Interviewer: What surface does this binder cover?

Designer: A patch of short helices, loops and a little strand on a Tox-ART-HYD1 domain-containing protein from Pseudomonadota. The binder is a helical miniprotein of 87 residues. All structures and outcomes here are computed, not measured.

Interviewer: The target's sequence is: MKTLHHYTSEEGHAGIIQSKSLRPSLRANNPKDARFGDGQYSSDILPGTKRPGQLSMLFFGMPFAGRRFTHYVSIDTKGLDVVFGRQSVYVVKNSGPLDISKRLVANGKN

The starting binder, our current lead, is: SRLIREIRRLLREKFSDREIQRGLLRYLRKFRRRYRRRLRETGSQEKALKIVLDEMDDEAFNLAQTPEIEDKMNEIQKEFLRLLLEE

Folding the sequences together gives this model.
Amino acid sequence: MKTLHHYTSEEGHAGIIQSKSLRPSLRANNPKDARFGDGQYSSDILPGTKRPGQLSMLFFGMPFAGRRFTHYVSIDTKGLDVVFGRQSVYVVKNSGPLDISKRLVANGKN
Amino acid sequence: SRLIREIRRLLREKFSDREIQRGLLRYLRKFRRRYRRRLRETGSQEKALKIVLDEMDDEAFNLAQTPEIEDKMNEIQKEFLRLLLEE
Repeated sequence: MKTLHHYTSEEGHAGIIQSKSLRPSLRANNPKDARFGDGQYSSDILPGTKRPGQLSMLFFGMPFAGRRFTHYVSIDTKGLDVVFGRQSVYVVKNSGPLDISKRLVANGKN
Repeated sequence: SRLIREIRRLLREKFSDREIQRGLLRYLRKFRRRYRRRLRETGSQEKALKIVLDEMDDEAFNLAQTPEIEDKMNEIQKEFLRLLLEE
């Protein structure tokens, strides 16, 4: 798996692009956000193929979180420790921030 | 109905804004009506829920204004679905 897509809010997208860094989801902070372990959660779902409300159902199982999935950051995962979580969900295993300054493939509004 | 009375009570507990209460209630009443139709058509609760959730994804998107509101709305939807499936 070379390219994965991190779906995020408008505010989250702006922060990632400014810092060139993805923060991990950590079980210590919120186990529900890190059900498949600590790391950067991403997807193989191509940007523009699922609406934010559909992604809310796919990723959260609940319909009202679509504003968390209006933007995306596509990253090159070559050399990273990527594990399968479940269908459409992958985790870059990591306990800290991921520097994406040389890994940014694409980004924008979903 | 008992489901609608319980949901009204939960909405009043979680939201002070009457427009948010009305909007979510409208969504849930429409959801229930569509669910009942799809249940009749498919004979399956699981299929009916999946169809209606997908049909109404844009409406759910438009109701959630902030992260705080979306979390509260997701909590109410969870309880609504529990009650709906018990009907």

What does the first step, L24I, D54Q and A60M, do to affinity?

Designer: It lowers predicted affinity sharply. In the lead, binder L24 and A60 touch target F64, A60 also meets target P63, and binder D54 hydrogen-bonds to target Q54. The variant has no reliable placement. Methionine may crowd the space alanine fits, but the changes can't be separated.

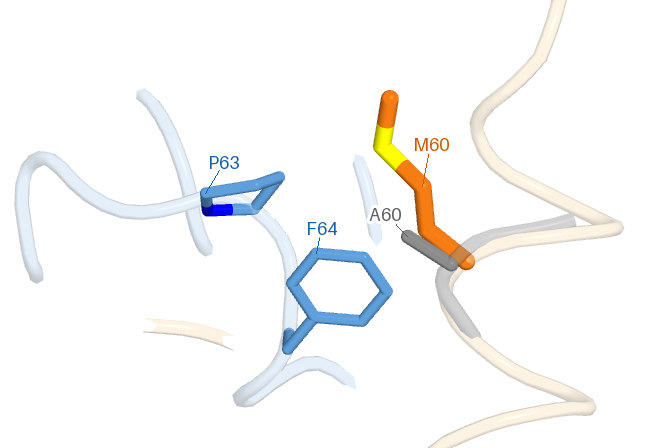
A60M beside target P63 and F64, with the old side chain gray, the new one orange and target residues blue. Here and below, any dashes link polar atoms that lie close in one sampled model; the text goes by what most predictions agree on, which may be fewer bonds.

Interviewer: Does D57R with Q65F gain or lose affinity?

Designer: It is predicted to lose a great deal. Binder D57 forms a salt bridge with target R51, while binder Q65 only grazes target R67. Arginine would put like charges together at R51, which may be why no dependable complex emerges.

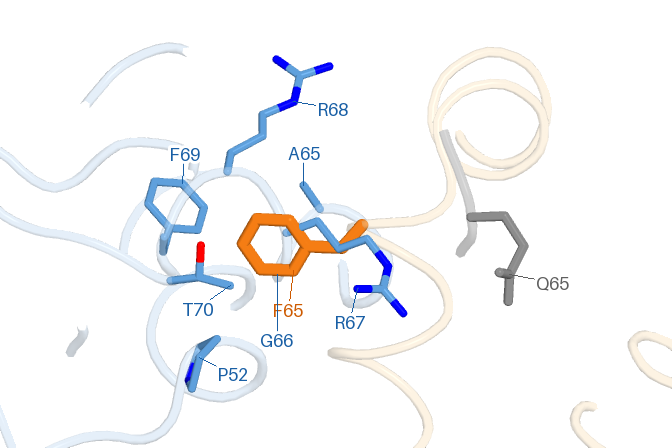
Q65F, overlaid on the earlier design's pose, near target P52, R67 and R68.

Interviewer: Do Y27L, F61E and Q77F leave binding intact?

Designer: No, modelled binding is badly impaired. Binder Y27 and Q77 flank target F64, and binder F61 lies against target P52, G66, R67 and T70. Glutamate probably covers that surface poorly, though the variant's position is too uncertain to tell.

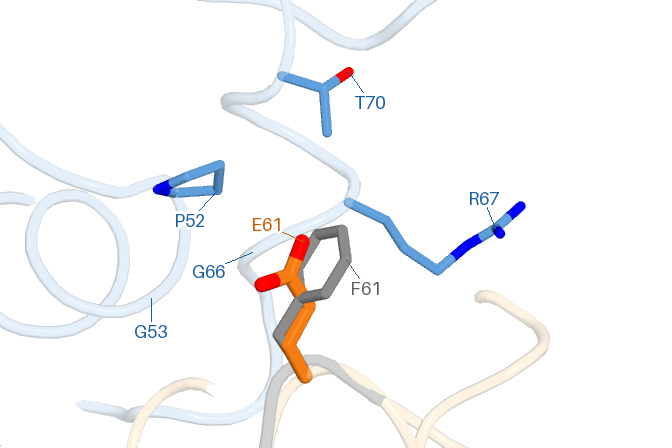
F61E with target P52, G53, G66, R67 and T70.

Interviewer: Does L53N bind more tightly than the current lead?

Designer: Yes, far more tightly by prediction, and it becomes the lead. Leucine, on the binder's third helix, touches target M57 and P63, while asparagine keeps only M57. A smaller polar group may sit more comfortably here, but the contacts don't explain so large a gain.

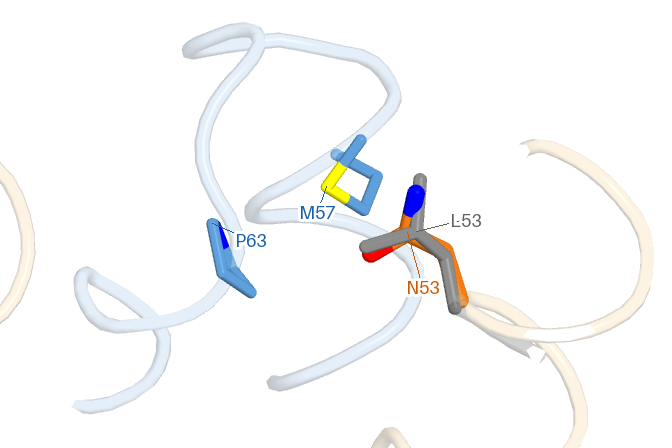
L53N beside target M57 and P63.

Interviewer: How do Y27M, N53M and F61D affect affinity?

Designer: Computed affinity drops steeply. The binder gives up its ring against target F64, its asparagine by target M57, and its ring over target P52 and G66. No trustworthy pose remains, and any of these losses could contribute.

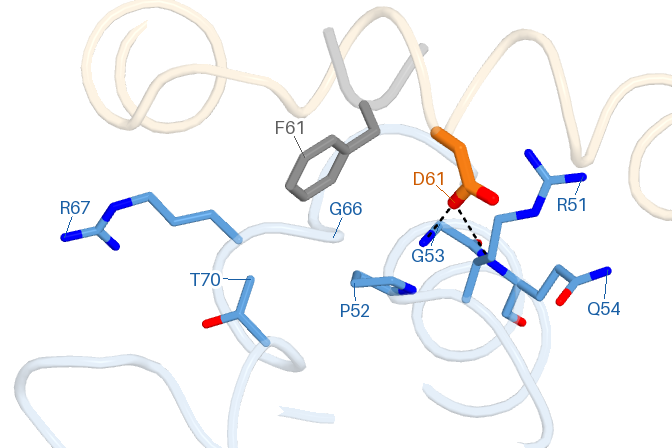
F61D near target R51, P52, G66, R67 and T70.

Interviewer: Is E70S a gain or a loss?

Designer: A large predicted loss. E70, on the binder's fourth helix, rests against target F64 and A65 and pairs with target R68. Serine is short and uncharged, so it may offer this lead too little support there, but the variant can't be placed with confidence.

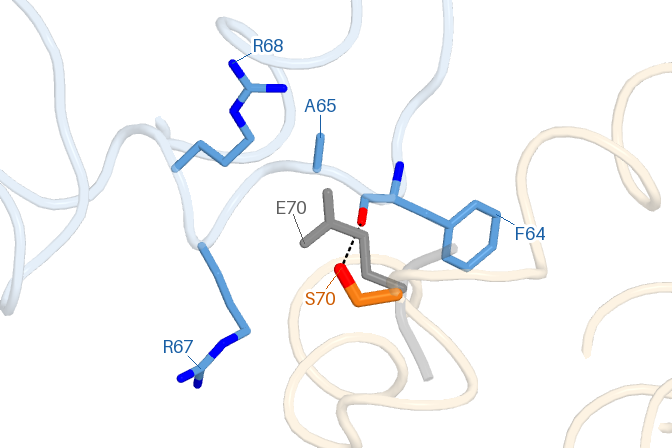
E70S with target F64, A65, R67 and R68.

Interviewer: Does binding hold up with N53D and D57Y?

Designer: No, it is expected to suffer greatly. Binder D53 still meets target M57. Binder Y57 lies against target R51, G53 and Q54, but the salt bridge is gone, as is the hydrogen bond from binder Q65 to target R67. Packing may be a poor substitute for charge pairing, although the new acid at 53 could also cost something.

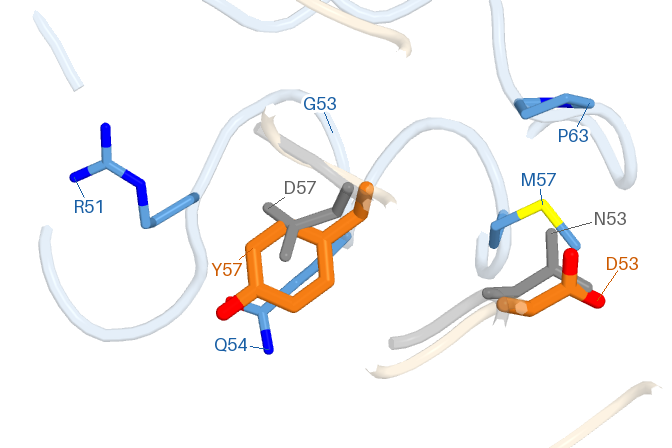
D57Y and N53D near target R51, G53, Q54 and M57.

Interviewer: Is binding tighter with D58Q, F61W and M73F?

Designer: No, it is modelled as much weaker. Binder Q58 cannot keep the salt bridge to target R51, binder W61 loses target P52, and binder F73 stays on target F64. Binder E70 and D71 also lose their bridges to target R68. The larger rings may shift the fit enough to separate those charges.

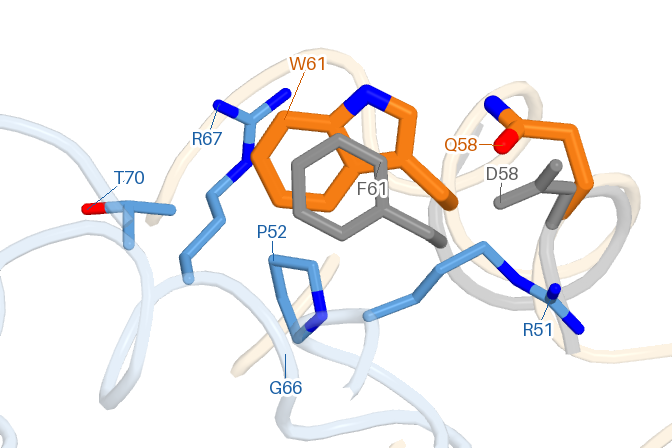
F61W and D58Q with target R51, P52, G66, R67 and T70.

Interviewer: What do N62Q and Q65K do to affinity?

Designer: They raise it in the prediction, and both carry forward. Binder position 62 has no lasting target contact either way. Binder K65 merely brushes target R67, where glutamine makes a hydrogen bond, and binder D58 loses its bridge to target R51. These contacts don't account for the improvement.

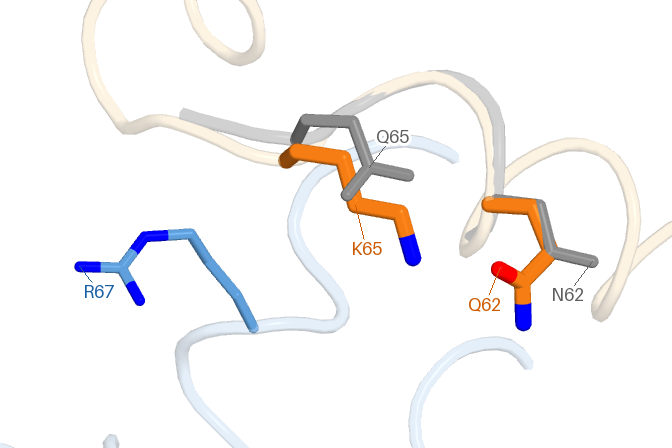
Q65K and N62Q with target R67.

Interviewer: Does the E70H and M73Y variant gain or lose affinity?

Designer: It loses heavily, as computed. In the current lead, both binder positions touch target F64, and E70 pairs with target R68. Adding rings could overcrowd the space around F64, though there is no credible pose to confirm that.

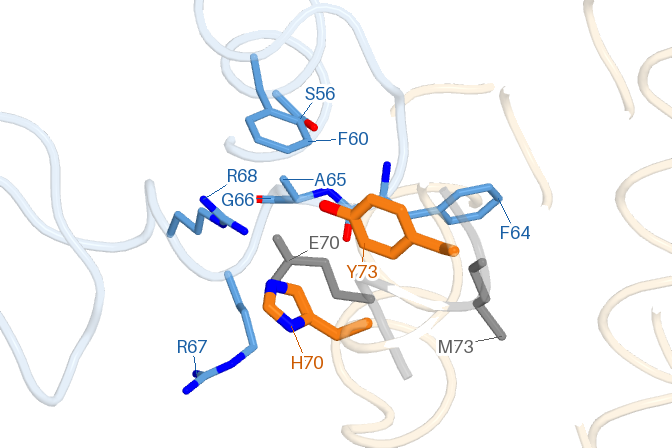
E70H and M73Y, overlaid on the earlier design's pose, near target F60, F64 and R68.

Interviewer: Does M73I leave binding intact?

Designer: No, it impairs predicted binding. Isoleucine still touches target F64, but binder L24 and L63 lose that ring, and binder D71 loses its bridge to target R68. Flexible, unbranched methionine may let its neighbours close around F64 more easily.

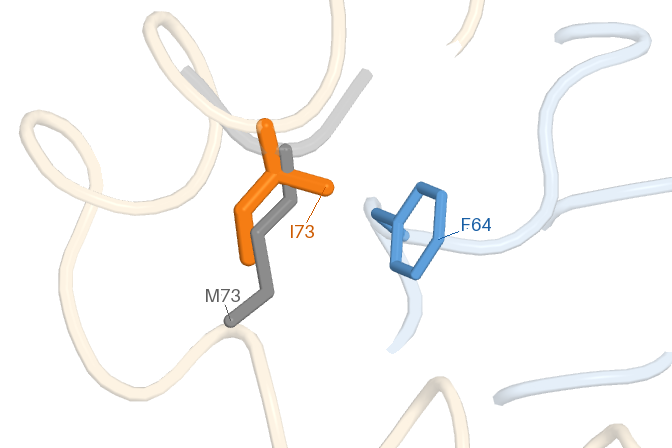
M73I beside target F64.

Interviewer: Do D57S, E70L and N74V make a tighter binder?

Designer: No, a much weaker one is predicted. Binder S57 hydrogen-bonds to target R51 in place of a salt bridge. Binder L70 reaches target F60 but gives up R68, and binder V74 keeps target M62 but loses asparagine's hydrogen bond to the backbone of target F64. Binder D58 regains its bridge to R51, apparently without making up for the rest.

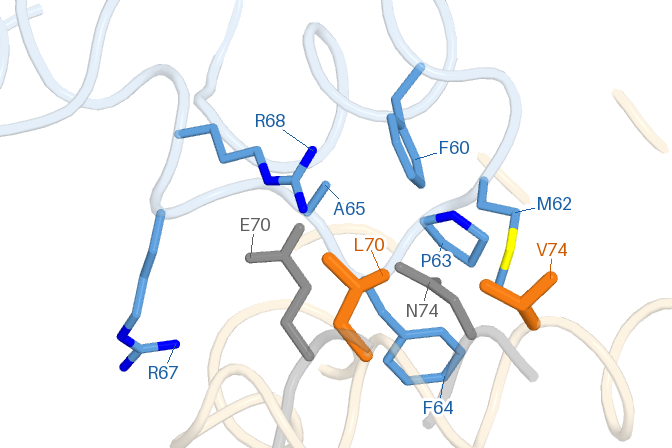
E70L and N74V near target F60, M62, F64 and R68.

Interviewer: What happens to affinity with L24Y and M73V?

Designer: It falls in the model. Both new side chains still meet target F64, but binder N74 loses its packing and hydrogen bond there, and binder D71 parts from target R68. As with M73I, reshaping the pocket seems to disturb neighbouring contacts, though here either change could be responsible.

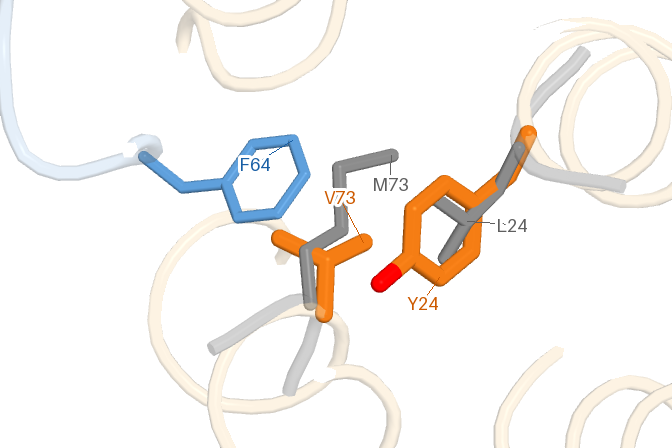
L24Y and M73V around target F64.

Interviewer: On this lead, does E70S gain or lose affinity?

Designer: It loses predicted affinity, less severely than on the earlier lead. Serine hydrogen-bonds to the backbone of target F64 but gives up glutamate's packing and its bridge to target R68. Binder L24 also leaves F64, and binder D71 loses R68. A small polar group seems a poor trade here.

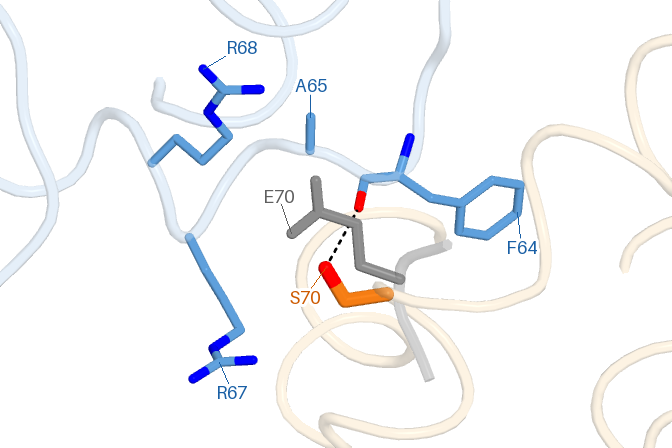
E70S beside target F64, A65, R67 and R68.

Interviewer: Is binding preserved with Y27F and K78R?

Designer: No, computed binding is far weaker. Binder F27 still touches target F64. Binder R78 leans on target M62, which lysine only skims, but comes close to the positive charge of target K32. Binder D57, A64 and N74 lose their packing on target Q54, F64 and M62, respectively. Repulsion is plausible, though the missing tyrosine hydroxyl may matter too.

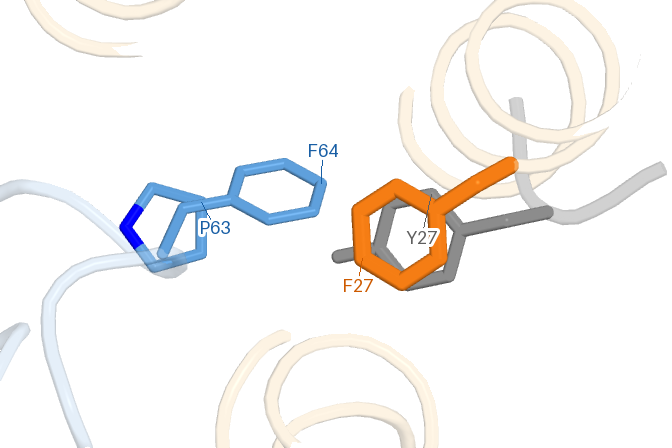
Y27F beside target P63 and F64.

Interviewer: Does the variant with D58E, K65Q and E70A bind more tightly?

Designer: Yes, it is predicted to, and it becomes the lead. Binder E58 forms a salt bridge with target R51 where aspartate has no steady contact, perhaps thanks to its longer reach. Binder Q65, like lysine, just grazes target R67, while binder F61 gains a backbone hydrogen bond with that residue. Binder A70 keeps touching target F64, although the bridges to target R68 disappear. Those bridges therefore look dispensable here, and serine's trouble may lie in lost packing, but no single change can take the credit.

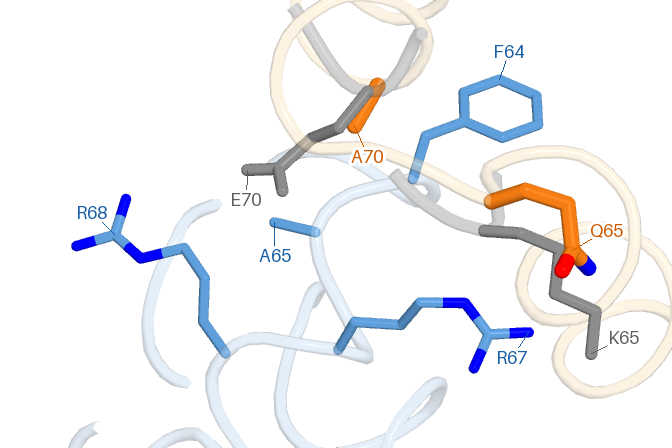
E70A and K65Q with target F64, A65, R67 and R68.

Interviewer: Which design is best overall?

Designer: That one, with a confidently modelled interface and far better predicted binding than the start. It carries L53N, D58E, N62Q and E70A, with position 65 back to glutamine.

Its sequence is: SRLIREIRRLLREKFSDREIQRGLLRYLRKFRRRYRRRLRETGSQEKALKIVNDEMDEEAFQLAQTPEIADKMNEIQKEFLRLLLEE

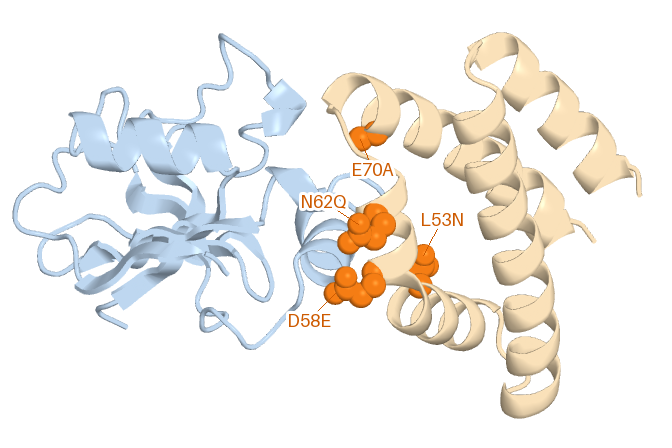
The final complex, with the target pale blue, the binder pale orange and side chains that differ from the start as orange spheres.

Interviewer: So what does this target want from a binder?

Designer: The predictions favor a close-fitting pocket around target F64, lined by binder L24, Y27, A60, L63, A64, A70, M73, N74 and Q77. Methionine does better than isoleucine at 73, and the amide at 74 hydrogen-bonds to the target backbone. At 70, alanine or glutamate packs against the ring, whereas serine fares worse.

Beside that pocket, they favor acids at binder 57 and 58 facing target R51, phenylalanine at binder 61 across target P52, G66, R67 and T70, and asparagine over leucine at binder 53, next to target M57.

They lean against removing the acid at binder 57, replacing F61 with an acid or tryptophan, adding bulk around target F64, and bringing positive charge near target R51 or K32. Those cautions come from combined changes, so they are less certain than the single comparisons at 53, 70 and 73.